# Nanobody substitutions against DNA polymerase III subunit chi

The target is DNA polymerase III subunit chi from Alkalimarinus: MAKADFYILNNRDHGARLSFLARLVEKATKLGHRIYIHTNSSQQATEIDDYLWSYKIESFLPHNLSNNRDISAPVTIGHSKTCEHHNDLLINLASELPGFYKNFDRIAEIVIQDDIILKELRSHYRQIKGDGTEALIHDFRQT

The starting nanobody, numbered sequentially along its chain, is: QVQLQESGGGLVQPGGSLRLSCAASGTTLRTSDVGWYRQAPGKERELVASIDVFGKKEYAESVEGRFTISRDNVKNTLYLQMNSLKPEDTAMYYCRDEDKNSWGQGTQVTVSS

Backbone model:
């Protein structure tokens, strides 16, 4: 029974999206969750991996790329159309909602005030609601 | 239980203005897709304006430029500012929470000379 969480930030910068991602990952790993971060491509996966390494040095976040084969790490970053060994928390950074998203207990989407991200995640929200999956809004905007 | 209560309707002359309000309880409007619909006698209910959870506003072509949807998240209230009203705008106006599929009871707007 999958549940989706949409975190709507009051910032248009992609740096704010990455900062929120790192905080979400840190919180979820402290709570004992295993996280799969879905990206558009190997290039994006590497960029996210590099960012989390930098954040990890300051906050101690173990992670790996999905092709690394270290399934003991609490965070895996990938871009595959299929997903094995992951069913806890999906954080979607890809432009499309992955078809396997329902295999996860929870799905997180991080919304910033960038027109492209807004359009993409609005579409994801509609798809999730259309599939009958519960979608919760965490609104960090103050207007 | 979700409750939506519209107000602000009435009789107005062509070219006039009205502001409709929709007060909500049992739901949080800022975290739902919400909208205003209207139904004229003998016609189907039609979407007038909407605002989604992300803040994108959409308008029916017939009201674009004249009507403005807005949301006050502190008061948990949805608004429809209607300017340059025409006799064709005469209808019962309804507030809707799209995610809960909940409707208000409606407020009548009558535009007549």
């Amino acid at each position: 029974m999958a549940k989706a969480d949409f975190y709507i930030l009051n910032n248009r910068d992609h740096g704010a999206r990455l900062s929120f991602l790192a905080r979400l990952v840190e919180k979820a790993t402290k709570l004992g969750h295993r996280i799969y971060i879905h990206t558009n491509s190997s290039q994006q996966a590497t960029e996210i991996d590099d960012y989390l390494w930098s954040y990890k040095i300051e906050s101690f976040l173990p992670h790996n790329l999905s092709n690394n084969r270290d399934i003991s790490a609490p965070v895996t970053i990938g871009h595959s159309k299929t997903c094995e060994h992951h069913n806890d928390l999906l954080i979607n950074l890809a432009s499309e909602l992955p078809g396997f998203y329902k295999n996860f207990d929870r799905i997180a989407e991080i919304v910033i005030q960038d027109d492209i991200i807004l359009k993409e995640l609005r579409s994801h929200y509609r798809q999730i609601k259309g599939d009958g999956t519960e979608a919760l809004i965490h609104d960090f905007r103050q207007t | 239980q979700v409750q939506l209560q519209e107000s602000g309707g009435g009789l107005v002359q062509p070219g006039g203005s009205l502001r409709l309000s929709c007060a909500a309880s049992g739901t949080t409007l800022r975290t739902s897709d919400v909208g205003w619909y209207r139904q004229a006698p003998g016609k189907e209910r039609e979407l007038v304006a909407s605002i989604d959870v992300f803040g994108k506003k959409e308008y029916a072509e017939s009201v674009e430029g004249r009507f403005t949807i807005s949301r006050d998240n502190v008061k948990n209230t949805l608004y429809l500012q209607m300017n340059s009203l025409k006799p064709e705008d005469t209808a019962m106006y309804y507030c809707r929470d799209e995610d809960k599929n909940s409707w208000g009871q409606g407020t009548q707007v009558t535009v007549s000379s």

All structures here, and all verdicts on whether a substitution helps binding, are computed rather than measured.

## CDR2 and the hydrophobic patch

The binder's V53 rests against target Y125 and I137, and its backbone hydrogen-bonds to target R141. What does V53Y do?

Predicted binding is weaker, and the starting design remains the baseline. The model finds no reliable placement for the variant, perhaps because tyrosine is too large for the space valine fills.

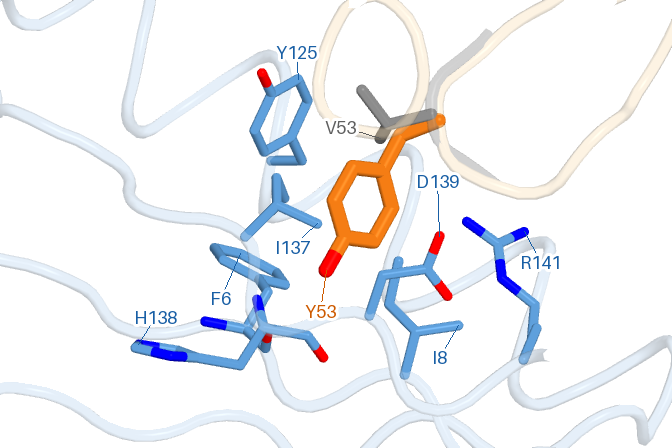
V53Y laid onto the baseline pose near target Y125, I137 and R141, with the old side chain gray, the new one orange and target residues blue. Here and below, any dashes link polar atoms that lie close in one sampled model; the text goes by what most predictions agree on, which may be fewer bonds.

Binder D52 forms a salt bridge with target R122, while F54 nestles among target F6, I8, V111, L118, L121, R122 and Y125. How does D52G+F54I fare?

It is far less likely to bind, by the model, and is dropped. No dependable pose emerges. Losing the charge pair, the aromatic ring or both could be responsible.

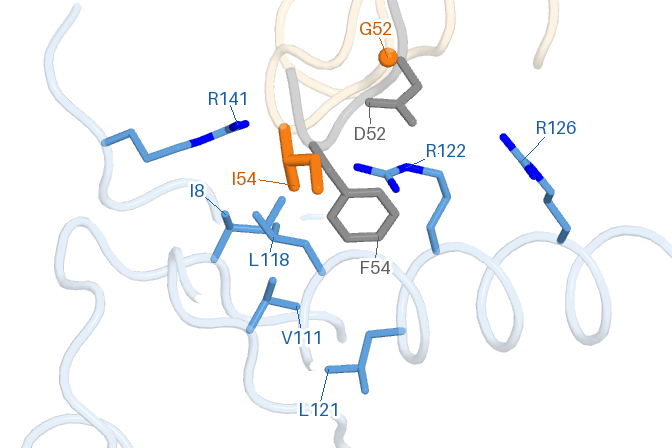
D52G+F54I laid onto the baseline pose near target V111, L121 and R122.

What if V53D+F54K puts charges on the two binder residues that cover target Y125 and its hydrophobic neighbors?

The predicted effect is strongly negative, so the baseline stands. The binding pose is uncertain. Burying charges on a greasy surface probably costs too much, though the substitutions cannot be judged separately.

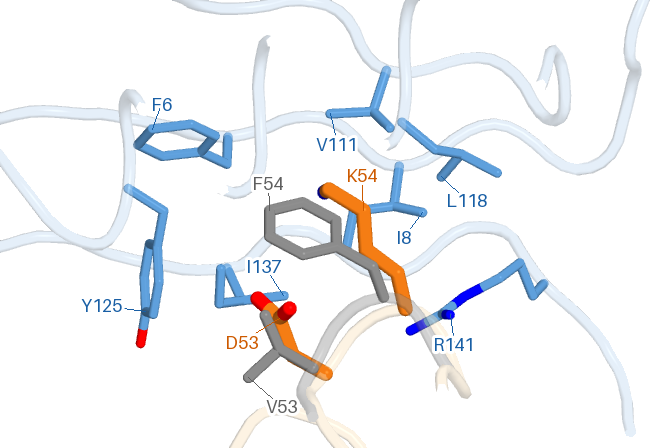
V53D+F54K laid onto the baseline pose near target F6, Y125 and I137.

## Contacts with target D139 and R122

In CDR1, binder R30 lies against target D139 and makes a salt bridge with it. What follows from R30S?

Predicted binding is about the same, and the variant is not adopted. The bridge disappears, the backbone of S30 hydrogen-bonds to target R141, and binder K56 no longer sits near the like charge of target R122. These changes may offset one another.

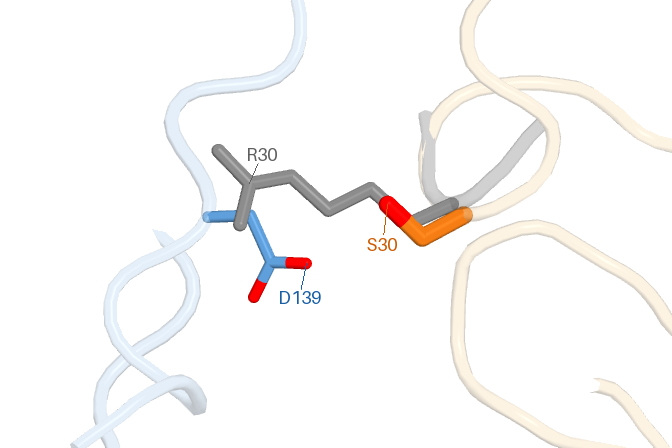
R30S beside target D139.

In the baseline, binder K56 touches target R122, positive against positive, and R30 still pairs with D139. What about R30S+K56Y?

Predicted binding is stronger, and this becomes the baseline. S30 hydrogen-bonds to D139 and, through its backbone, to R141, while Y56 lies against R122. Since R30S alone was neutral, the tyrosine probably makes the difference, at least alongside serine. An aromatic ring can pack against arginine without repelling it.

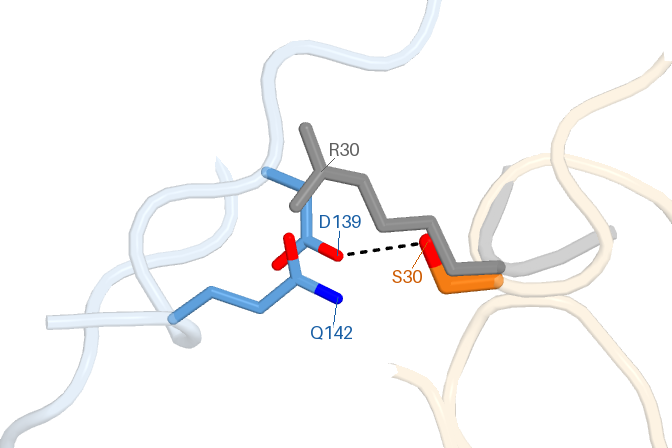
The R30S substitution of R30S+K56Y, beside target D139 and Q142.

## The CDR2 turn

Binder V53 contacts target Y125 and I137, with a backbone hydrogen bond to R141. How does the model respond to V53P?

The predicted effect is positive, and V53P joins the baseline. Proline retains those interactions, while binder F54 loses touch with target I8 and L118, so the contacts do not explain the gain. Proline may stiffen the loop in a suitable shape while staying compact enough to fit.

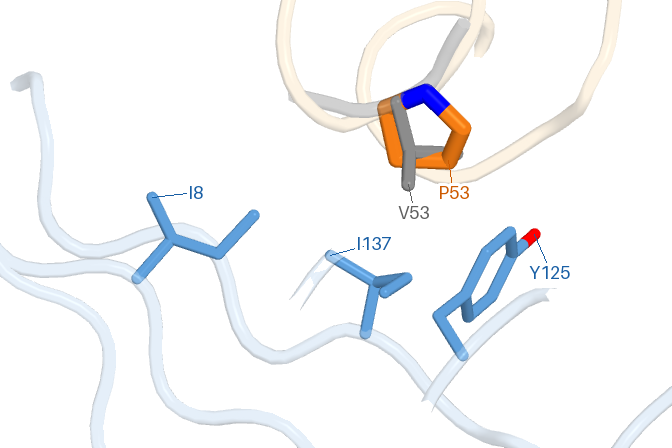
V53P beside target I8, Y125 and I137.

Binder F54 now meets target F6, V111, L121, R122 and Y125, and Y56 leans on R122. What happens with F54G+Y56D?

Predicted binding is much weaker, and both rings stay in the baseline. The model cannot settle on a pose. Aspartate could in principle pair with R122, but that seems a poor exchange for the packing of the two aromatic side chains.

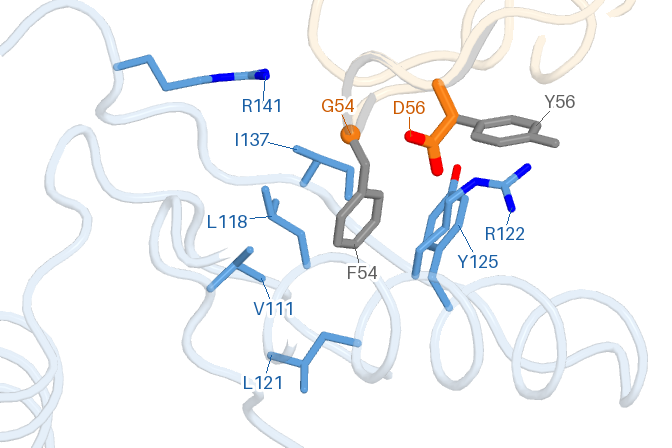
F54G+Y56D laid onto the baseline pose near target L121, R122 and Y125.

Binder D52 touches and pairs with target R122, beside F54 in the hydrophobic patch. Where does D52M+F54L leave the design?

The model rates it far less likely to bind, and it is set aside without a trustworthy pose. Leucine is hydrophobic but lacks a flat ring, and methionine cannot form a salt bridge. Either shortcoming might account for the result.

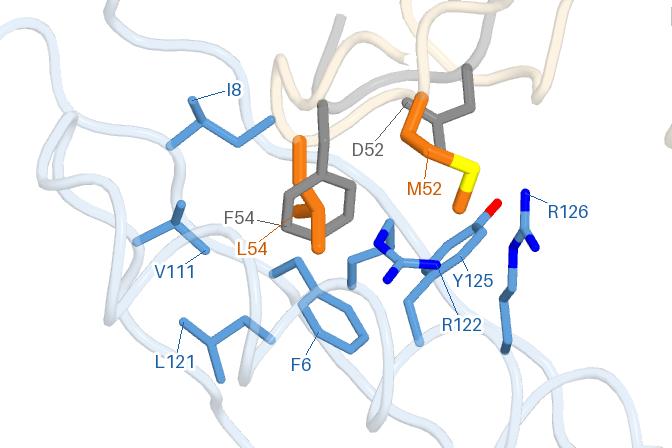
D52M+F54L near target F6, V111, R122 and Y125.

## CDR1 and its CDR2 neighbors

Binder S30 hydrogen-bonds to target D139, and its backbone to target R141. What is the effect of S30D?

The predicted effect is negative, so serine stays. Both hydrogen bonds vanish, and D30 sits close to D139. Repulsion between the two carboxylates is the likely cause.

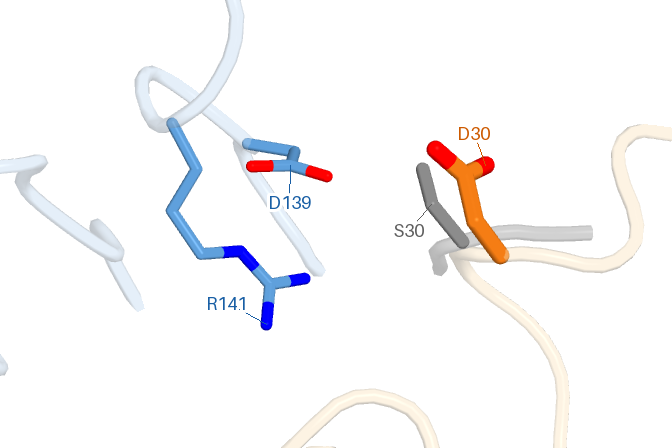
S30D beside target D139 and R141.

Next to S30 and its bonds to D139 and R141, binder T31 rests on target I137. How does S30N+T31V compare?

Predicted binding is essentially unchanged, as is the baseline. N30 keeps the hydrogen bond to D139 but not the backbone bond to R141, and V31 still touches I137. Asparagine seems an adequate polar partner, and the threonine hydroxyl appears dispensable in this pairing.

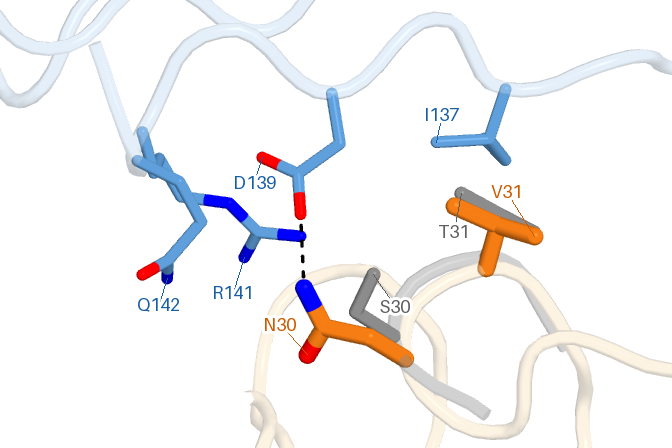
S30N+T31V near target I137, D139 and R141.

Consider S30L+Y56E, which replaces both the binder serine bonded to target D139 and R141 and the tyrosine lying on target R122. What does the model predict?

A large negative effect, so neither substitution is kept. L30 touches D139 and R141 without hydrogen bonding, and E56 touches R122 without a salt bridge. Elsewhere, binder D33 gains packing and a hydrogen bond with target Y125, and binder E58 pairs with R122. These additions apparently cannot offset the lost bonds at position 30, the lost ring at 56, or both.

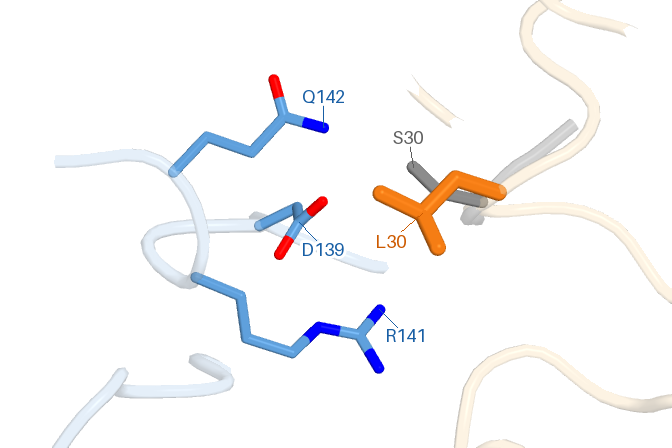
The S30L substitution of S30L+Y56E, beside target D139, R141 and Q142.

In the baseline, binder D33 forms a salt bridge with target K129, and P53 sits against Y125 and I137 with its backbone bonded to R141. What comes of D33S+P53L?

Predicted binding is far weaker, and the variant is discarded. Its placement on the target is unresolved. Serine gives up the charge pair, while leucine is bulkier and more flexible than proline, so either could be at fault.

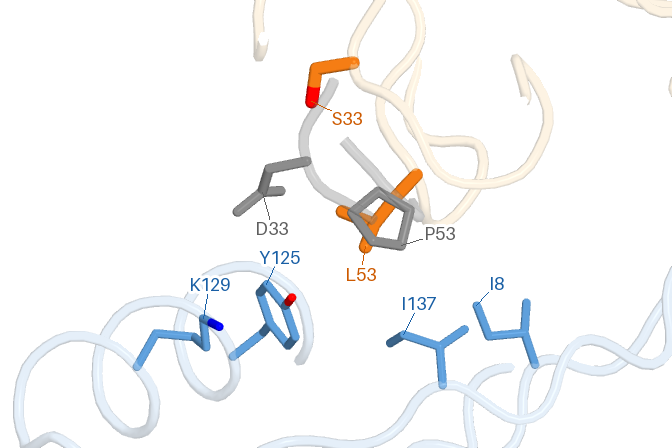
D33S+P53L laid onto the baseline pose near target Y125, K129 and I137.

## The rim of the interface

Neither binder G55 in CDR2 nor E98 in CDR3 makes a consistent contact with the target. What does G55D+E98D do?

The variant is more likely to bind, by the model, and becomes the baseline. D55 forms a salt bridge with target R141, while D98 still has no regular partner. The bridge is a plausible explanation, but neither substitution is tested alone.

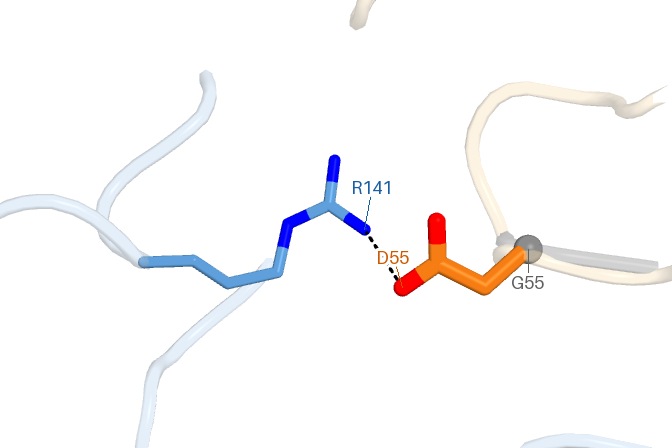
The G55D substitution of G55D+E98D, beside target R141.

Binder S32 in CDR1 and N101 in CDR3 also lack steady target contacts. How does S32H+N101R fare?

The predicted effect is neutral, and the baseline is retained. Neither new side chain engages the target consistently, which probably explains why little changes.

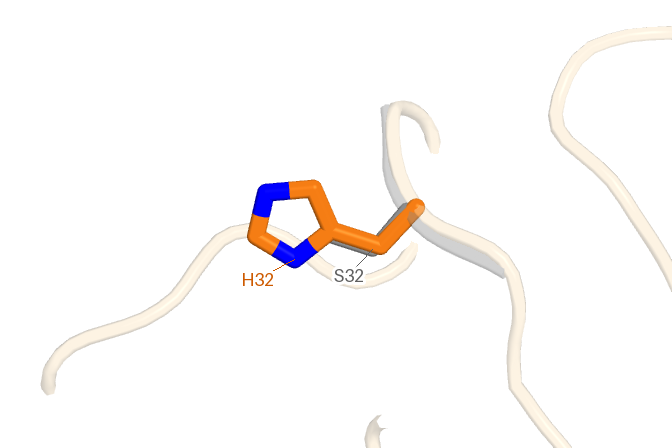
S32H, with no target residue close enough to be drawn.

Binder Y56 lies against target R122. What happens with Y56Q?

Predicted binding is weaker, so tyrosine stays. Q56 still touches R122 and carries no charge. This suggests that avoiding repulsion is only part of tyrosine's contribution, and that its broad aromatic face also matters.

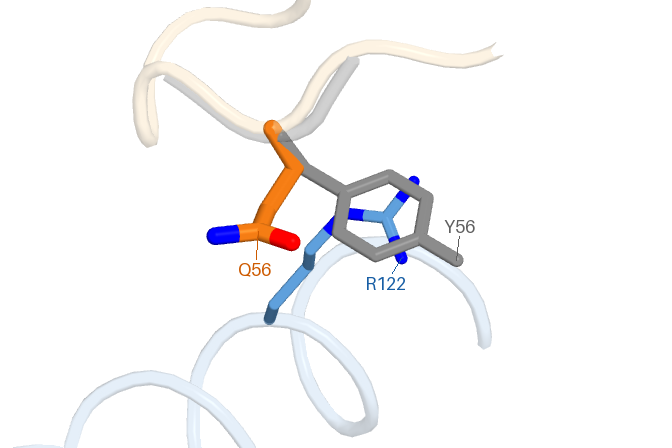
Y56Q beside target R122.

## What the target wants from a binder

The best design carries R30S+V53P+G55D+K56Y+E98D. It has a confidently modelled interface and much stronger predicted binding than the start.

Its sequence is: QVQLQESGGGLVQPGGSLRLSCAASGTTLSTSDVGWYRQAPGKERELVASIDPFDYKEYAESVEGRFTISRDNVKNTLYLQMNSLKPEDTAMYYCRDDDKNSWGQGTQVTVSS

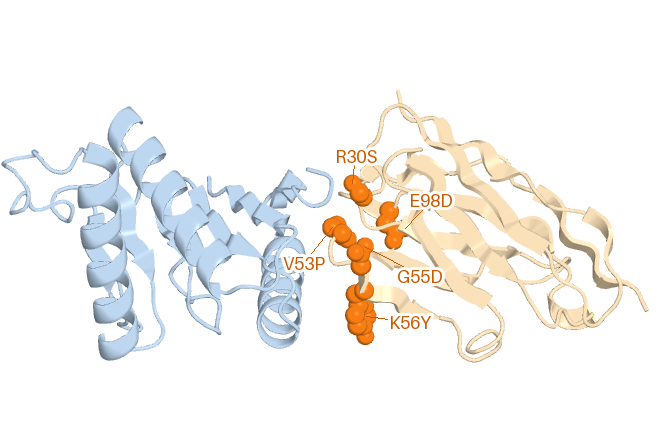
The whole final complex, with the target pale blue, the binder pale orange and side chains that differ from the start as orange spheres.

The predictions favor an interface centered on CDR2. Binder F54 covers target F6, V111, L121, R122 and Y125. Every variant replacing it fares far worse, although each also carries another substitution. Beside it, position 53 suits a compact nonpolar residue against Y125 and I137, with proline preferred. At 56, tyrosine is the favored partner for R122.

Around this core, the model favors acidic binder residues facing the target's positive charges: D52 with R122 and R126, D33 with R126 and K129, D55 with R141, and D99 with K129. These bridges appear in the best design, though none is tested in isolation. Position 30 faces the acidic D139 and accepts serine, asparagine or arginine, while threonine or valine at 31 can rest on I137.

The predictions argue against bulk at 53, charges on the hydrophobic patch, an acid facing D139, and giving up the ring at either 54 or 56.